# Nanobody substitutions against a DUF5678 domain-containing protein

The target is a DUF5678 domain-containing protein from Cyanophyceae: MTDSISQEQAQEMLRWLNKNRDTVLDLYKNQYIAYNEKGVIAHGENLQNVLEEANTTNQEFVIYLVPSCRYSIQILPIQV

The starting binder is a nanobody, numbered sequentially rather than by an antibody scheme: EVQLVESGGGLVQAGGSLRLSCVASGIGADLLQMAWYRQPPGNERDWVATIIDDYTKYADSVKGRFTVSRDNAKNTLYLQMNSLEPEDTATYYCWDAQRDIWGQGTLVTVSS

The two are predicted to dock like this:
């Protein structure tokens, strides 16, 4: 199965990440997170474990690898 | 500092295929968290695909037709585009999400 989302979902997820950037950096630095417009649904240092956990929720999500330090305001895997 | 240079764009007929390349250069280039975007003429820049390590995700509009991949030995990101449609006409950009760096773009024109 090919994993995909709509442009509108991608925009909503980007907005969530921008609004919550400081919290995400504080809680999850150097971790993968699976998140959507409602929040983080899984996180961890092992990508496969994060994918497996997030997939059990039947929610749409994107993966983001949280950096160890803050970049500029546009550090996002999906951008409109 | 890292620089990204896209190439491989051009004119192609509908139904055809094209492979875009994004070559990263500079100290620290790793292509770990990258994306492809495109800007159709007169429109905003749209997300196309993301690759993080081995994880990939695609926009619904390109699902099943486009494939993103990475060759770490060459520091190169690829976008394989198949079954091209006129609606795929755009300037395509690669983006390094870790460093917030964009390439200059490569134009793809799909004729009917």

All structures and binding outcomes here are computed predictions, with no experimental measurements behind them.

## CDR3 and the target's C-terminal loop

The binder's D100, in CDR3, hydrogen-bonds to target S72 and rests against Q74. How does a D100V candidate rank against the starting design in predicted binding?

About level, so the starting design remains the baseline, the best design so far on which each candidate is built. The nanobody is modelled in a different pose, with V100 against the target's helical A10, Q11 and L14. Because the pose changes, the result says little about valine at the original site.

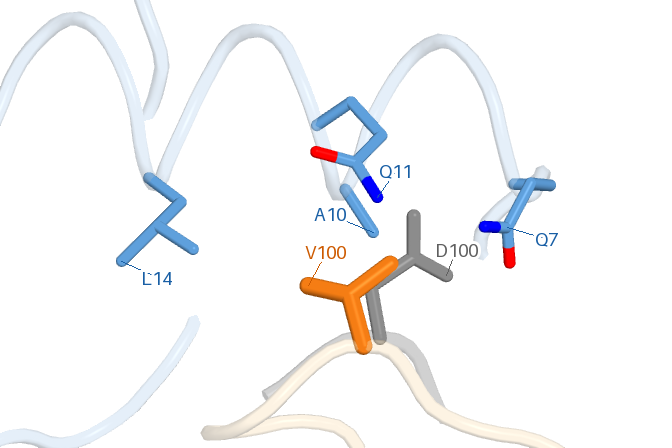
D100V near target Q7, A10, Q11 and L14, with the old binder laid onto the new pose, the old side chain gray, the new one orange and target residues blue. Here and below, any dashes link polar atoms that lie close in one sampled model; a bond that most other predictions lack is treated as absent in the text.

## CDR2, the target's strands and its N-terminal segment

In CDR2, the binder's I52 lies against the target's strand residues Y32 and I63. Is the target predicted to be bound less tightly after I52V?

No, more tightly, and I52V enters the baseline. Valine keeps the same partners, while the binder's Y55 gains a hydrogen bond to the backbone of target F61. The smaller hydrophobic side chain may let the loop settle closer to the strand.

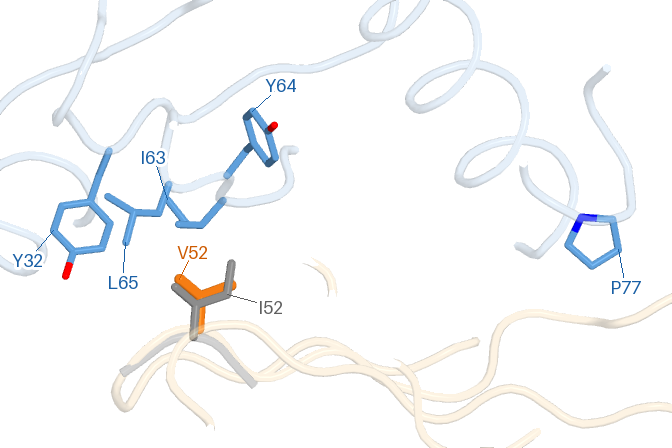
I52V with target Y32, I63, Y64, L65 and P77.

The binder's A59 only grazes target S4, I5 and Q7. What does A59V do to predicted binding?

It enhances it, and the substitution is carried forward. V59 sits against target Q7, although the binder's D60 loses hydrogen bonds to target S4 and the S6 backbone. The added nonpolar surface probably fills space that alanine leaves open, outweighing those losses.

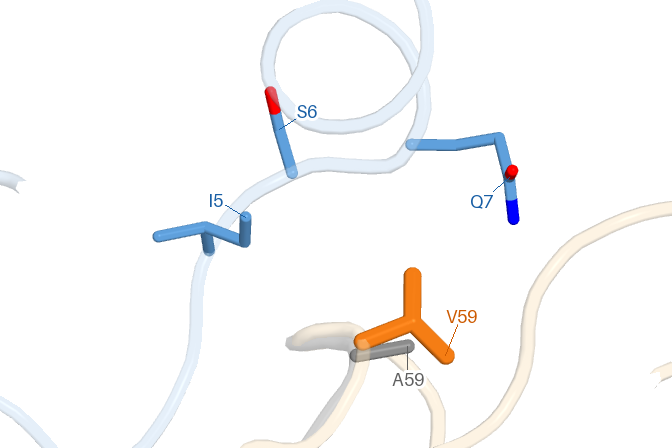
A59V beside target I5, S6 and Q7.

The backbone of binder Y58 hydrogen-bonds to the backbones of target D3 and I5. Is predicted binding diminished in the Y58E candidate?

Yes, diminished, and the baseline keeps tyrosine. E58 has no lasting contact with the target. The binder's K57 and K63 both come away from target S4, and K57 also loses its bond to the target's F61 backbone. Repulsion between glutamate and target D3 may be loosening this stretch.

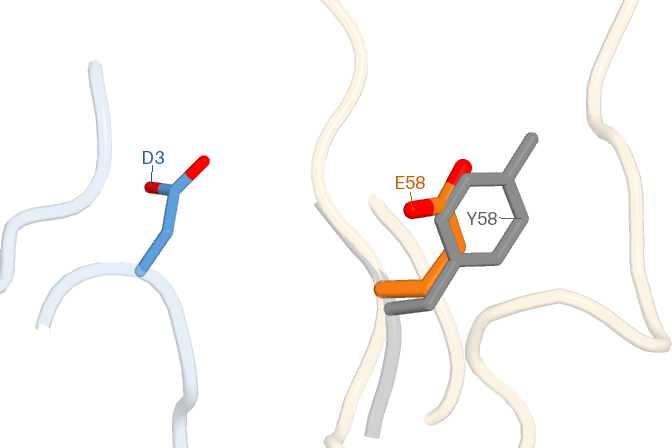
Y58E beside target D3.

Where does Y58N, which puts a small neutral amide at that same backbone pairing with target D3 and I5, rank against the baseline?

Roughly level in predicted binding, so it is not adopted. N58 retains the backbone bond to target I5 but not to D3, and binder W95 gains contact with target I75. The aromatic ring seems to be dispensable here.

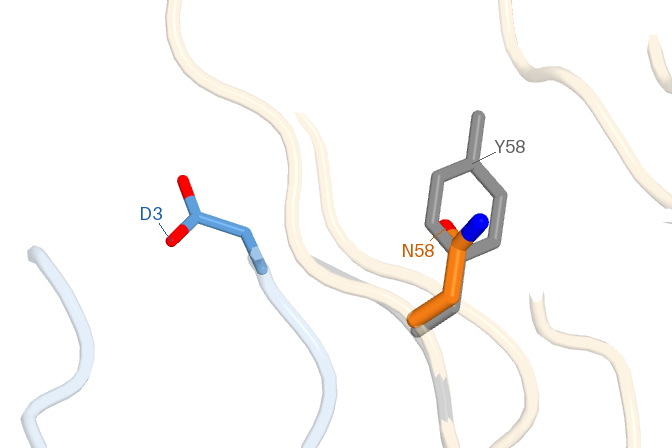
Y58N beside target D3.

The binder's D54 brushes target L47, while its Y58 pairs with the target backbone at D3 and I5. Is the modelled grip looser after D54S/Y58R?

No, it is predicted to be tighter, and both substitutions join the baseline. S54 still only brushes L47, and R58 makes the same backbone bonds, so the contacts do not explain the gain. A less negative binder may suit the nearby target D3, but this candidate cannot divide the credit between the substitutions.

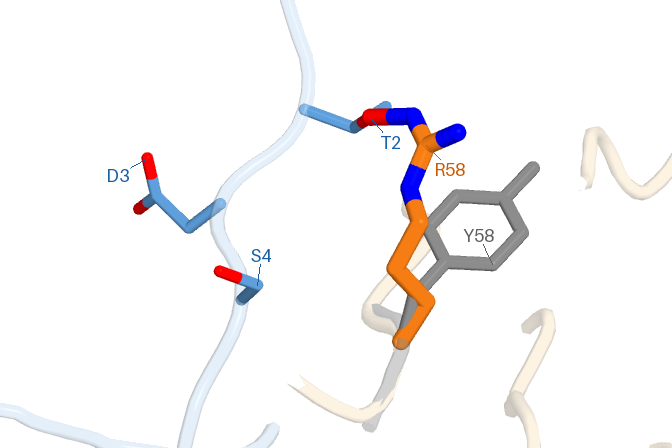
Y58R with target T2, D3 and S4.

The binder's V52 nestles against target Y32 and I63. What effect does V52D have on computed binding?

It impairs it severely, and valine stays. No reliable pose emerges, so the new contacts are unknown. A likely cause is the cost of stripping water from a carboxylate to place it against a largely hydrophobic surface.

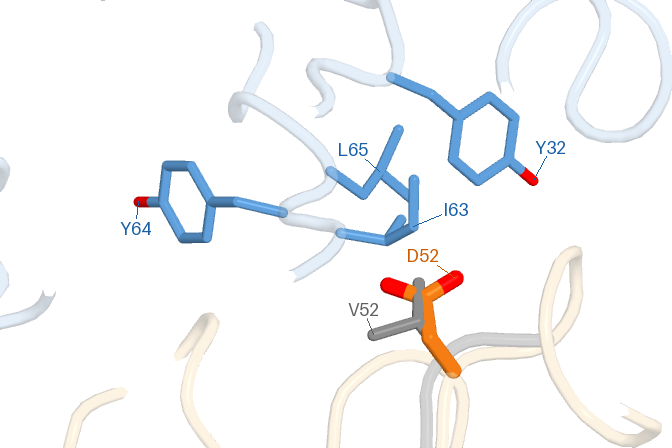
V52D, with the variant laid onto the earlier design's pose, near target Y32, I63, Y64 and L65.

The binder's Y55 lies against target L51 and I63 and hydrogen-bonds to the F61 backbone. Does Y55R diminish predicted binding?

Yes, greatly, and it is discarded. R55 touches target L51 and F61 but loses I63 and the hydrogen bond. Binder D46 also parts from target Q7, and binder K57 from target S4. A flexible, charged side chain appears to be a poor replacement for a ring on this nonpolar patch.

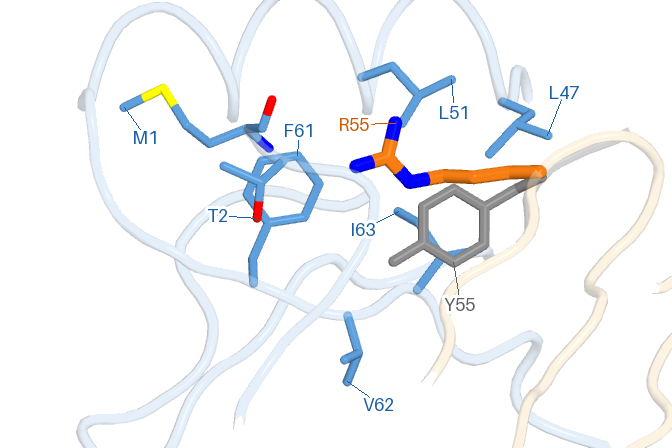
Y55R among target M1, T2, L47, L51, F61, V62 and I63.

The binder's D53 rests on target L47, which its S54 only skims. How does D53N/S54D rank in predicted binding?

Below the baseline, so neither substitution is kept. N53 still rests on L47 and D54 still skims it, leaving no explanation in the contacts. Moving the negative charge along the loop may disturb its shape or electrostatics, and either substitution could be responsible.

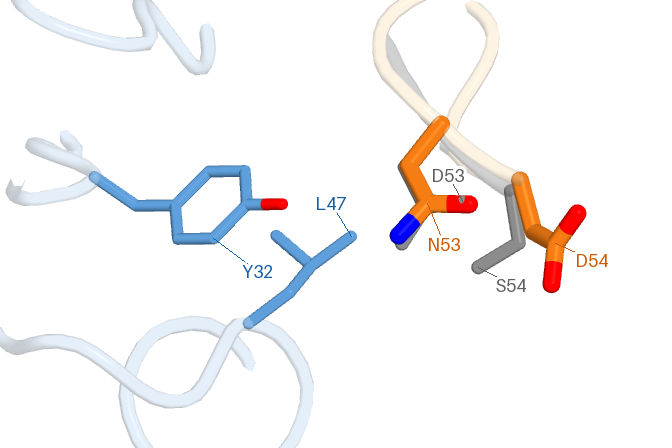
D53N/S54D with target Y32 and L47.

Y55K replaces the binder tyrosine that touches target L51 and I63 and bonds to the F61 backbone. Is the target expected to be held less tightly?

Yes, far less tightly in the prediction, and the baseline stands. K55 keeps only the L51 contact, and binder K57 loses target S4. Like arginine, lysine apparently cannot reproduce the broad nonpolar face and well-placed hydrogen bond of tyrosine.

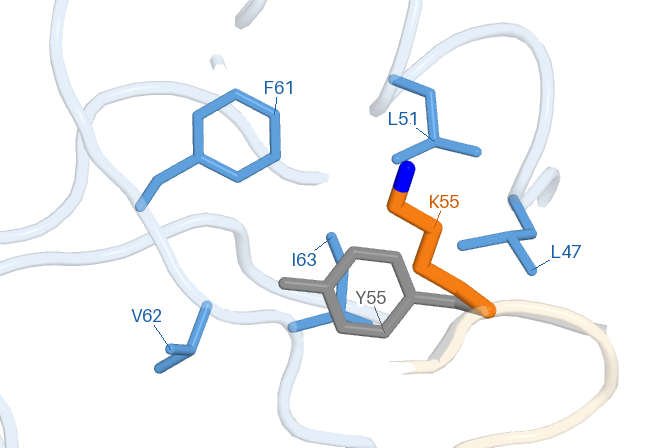
Y55K with target L47, L51, F61, V62 and I63.

## Contacts across the CDR loops

Binder Y55 engages target L51, I63 and the F61 backbone, while binder D100 lies against target Q74. What does Y55D/D100Y do to predicted binding?

It impairs it, and the pair is dropped. Y100 spreads across target I73, Q74 and I75, whereas D55 keeps only I63. Binder D53 gains contact and a hydrogen bond with target Y32, but binder K57 loses target S4 and its bond to F61. The wider CDR3 contact seems insufficient to offset the losses in CDR2, though the pair alone cannot establish that.

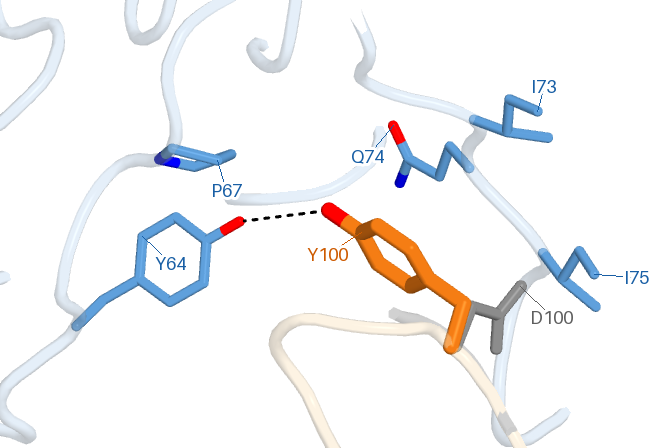
D100Y with target Y64, P67, I73, Q74 and I75.

In CDR1, the binder's L32 leans on target L65. Is computed binding diminished in the L32V candidate?

No, it is essentially undiminished, but without a gain leucine stays. The shorter valine scarcely reaches L65. Binder D53 gains a hydrogen bond to target Y32, while binder D46 and K57 lose target Q7 and I5, respectively. Either the leucine contact contributes little or these shifts balance out.

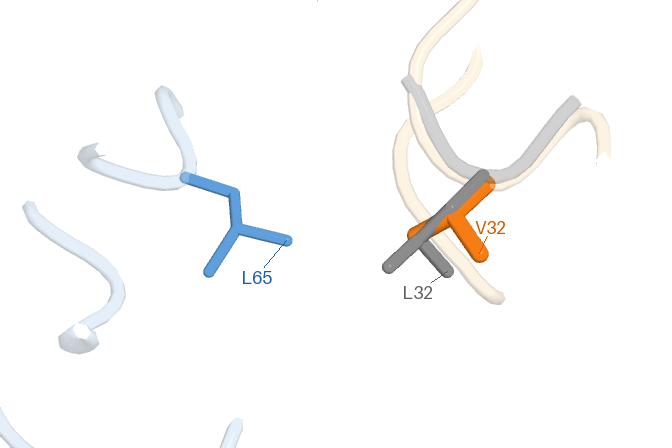
L32V beside target L65.

The binder's S54 makes only glancing contact with target L47. Where does S54T rank against the baseline?

About level in predicted binding, and serine is retained. T54 is just as marginal to the interface, so its extra methyl group presumably finds little to rest against.

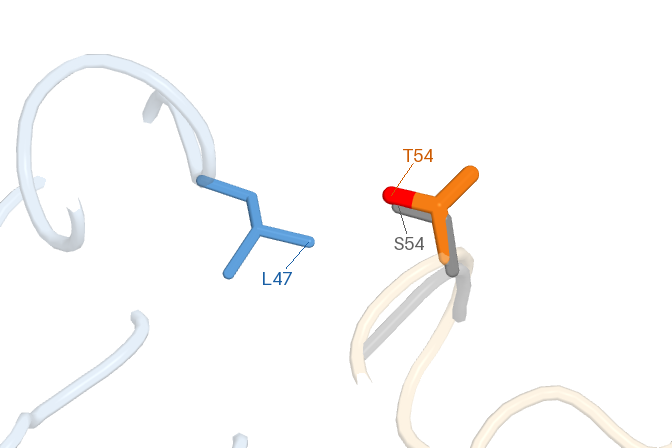
S54T beside target L47.

Binder Y55 meets target L51, I63 and the F61 backbone, and binder V59 meets target Q7. Is the target predicted to be bound less tightly after Y55R/V59P?

Yes, much less tightly, and neither substitution is adopted. The complex has no dependable pose from which to read contacts. Y55R alone already brings a large predicted loss. Proline might also strain the neighbouring backbone pairing, but its own effect cannot be separated.

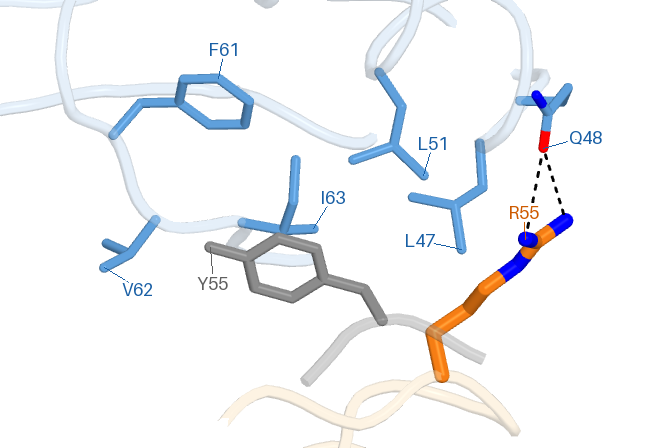
Y55R with target L47, Q48, L51, F61, V62 and I63.

What does Y55D alone do to predicted binding, when it replaces the binder tyrosine that contacts target L51, I63 and the F61 backbone?

It impairs it, so tyrosine remains. D55 touches only I63. Binder D53 gains contact and a hydrogen bond with target Y32, but binder D46 loses target Q7 and binder K57 loses target S4 and I5. Trading the ring for a charge again looks costly, and it could account for the Y55D/D100Y result.

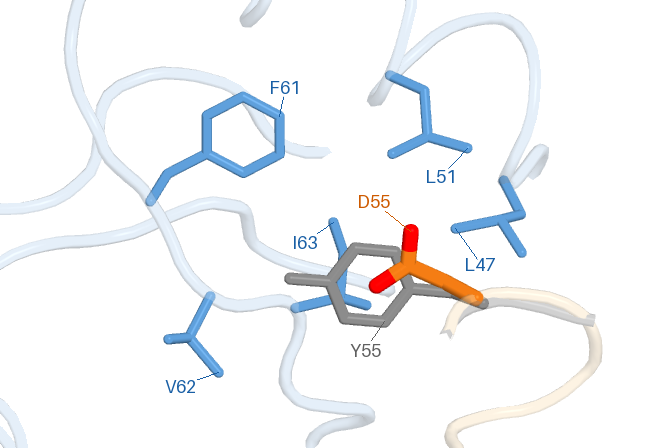
Y55D with target L47, L51, F61, V62 and I63.

The binder's R99, in CDR3, has no persistent contact with the target. Does R99M diminish modelled binding?

No, it stays about the same, and the baseline is unchanged. Methionine finds no stable partner either, which probably explains why swapping a charged side chain for a nonpolar one matters so little.

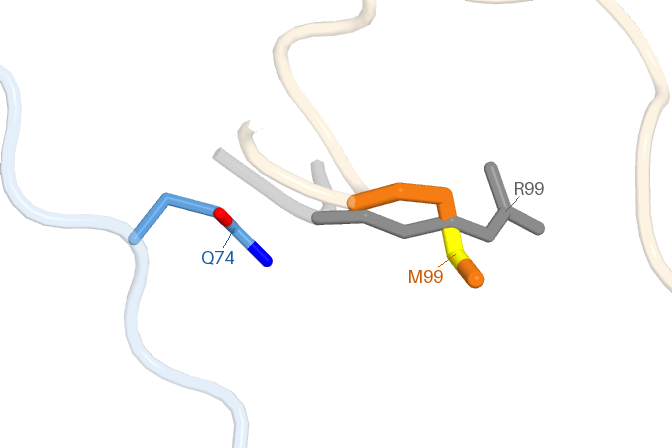
R99M near target Q74.

Next door, the binder's Q98 lightly touches target L65. How does Q98H rank in predicted binding?

Roughly level with the baseline, so it is not carried forward. H98 rests against target P67 and forms a backbone hydrogen bond with Q74, while binder D53 gains a hydrogen bond to target Y32. The new polar contacts may do little more than replace bonds to water.

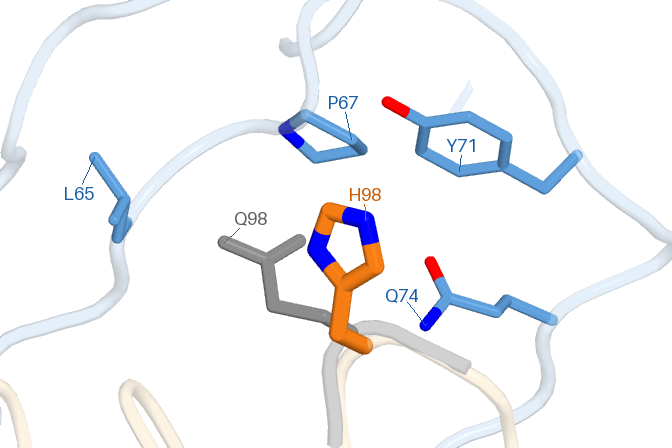
Q98H with target L65, P67, Y71 and Q74.

## CDR2 beside target D3 and Y32

The binder's R58 pairs through its backbone with target D3 and I5. Is the target expected to be bound less tightly after R58Y restores the original residue?

Yes, the prediction is for weaker binding, and arginine stays. Y58 makes the same backbone bonds, so these do not explain the difference. Since binder S54 is unchanged, this candidate isolates a benefit of arginine. Attraction to target D3 is a plausible reason, consistent with glutamate faring worse than tyrosine and neutral asparagine matching it.

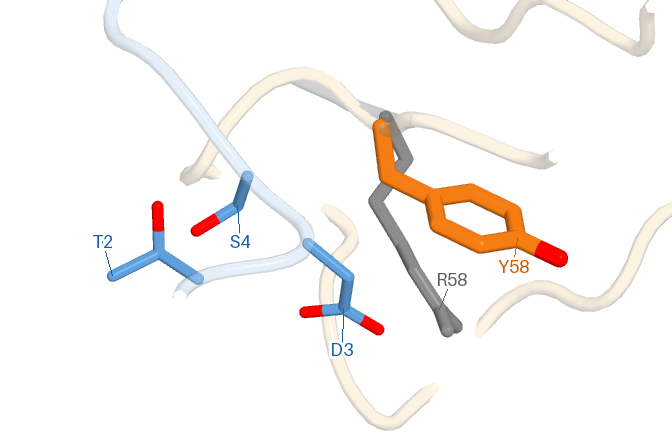
R58Y with target T2, D3 and S4.

Binder V52 sits against target Y32 and I63, and binder R58 bonds to the target backbone at D3 and I5. What does V52I/R58K do to computed binding?

It impairs it, and the baseline holds. Both new residues keep those contacts, but binder Y55 loses its hydrogen bond to the target's F61 backbone. This mirrors I52V and suggests that isoleucine's extra bulk shifts the loop. Whether lysine can stand in for arginine remains unresolved.

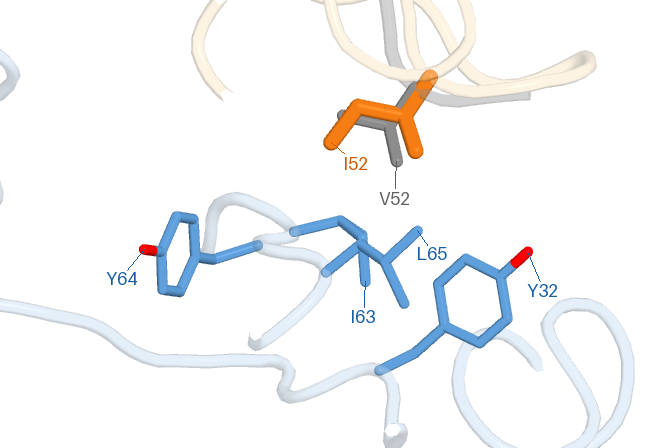
V52I with target Y32, I63, Y64, L65 and P77.

## The interface as a whole

Which design comes out best?

The nanobody carrying I52V/D54S/Y58R/A59V, which has a confidently modelled interface and is predicted to bind far better than the start: EVQLVESGGGLVQAGGSLRLSCVASGIGADLLQMAWYRQPPGNERDWVATIVDSYTKRVDSVKGRFTVSRDNAKNTLYLQMNSLEPEDTATYYCWDAQRDIWGQGTLVTVSS

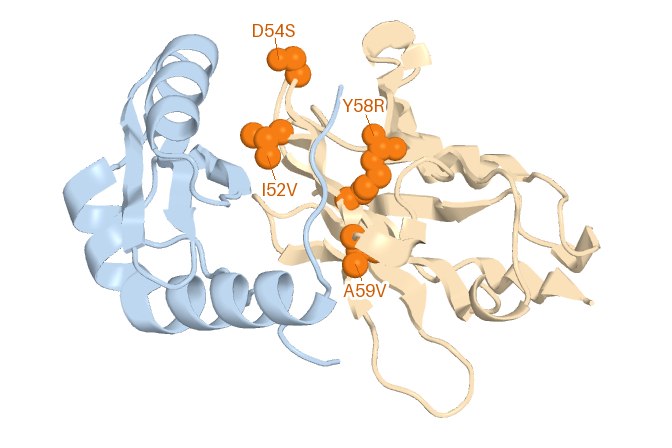
The whole final complex, with the target pale blue, the binder pale orange and the side chains that differ from the start as orange spheres.

What does this target want from a binder?

The predictions favor a CDR2 that fits the target's hydrophobic patch at Y32, L51 and I63. That means a compact nonpolar valine at binder position 52 and a tyrosine at 55, which also bonds to the target's F61 backbone. Along the target's N-terminal segment, they favor backbone pairing through binder positions 58 and 60, arginine at 58 near target D3, and valine at 59 against target Q7.

Other binder residues support the modelled interface, although no substitution tests them. K57 forms salt bridges with target D3 and E60, Q33 bonds to the backbone of target L65, and W47 covers target I5 and A10. The binder's aromatic Y37, W95 and W102 meet the target's loop at L76 and P77.

The predictions argue against aspartate at binder position 52, a charge of either sign at 55, glutamate at 58 and the D53N/S54D pair. The single substitutions tried at binder positions 32, 54, 98, 99 and 100 make little predicted difference, even where they add contacts.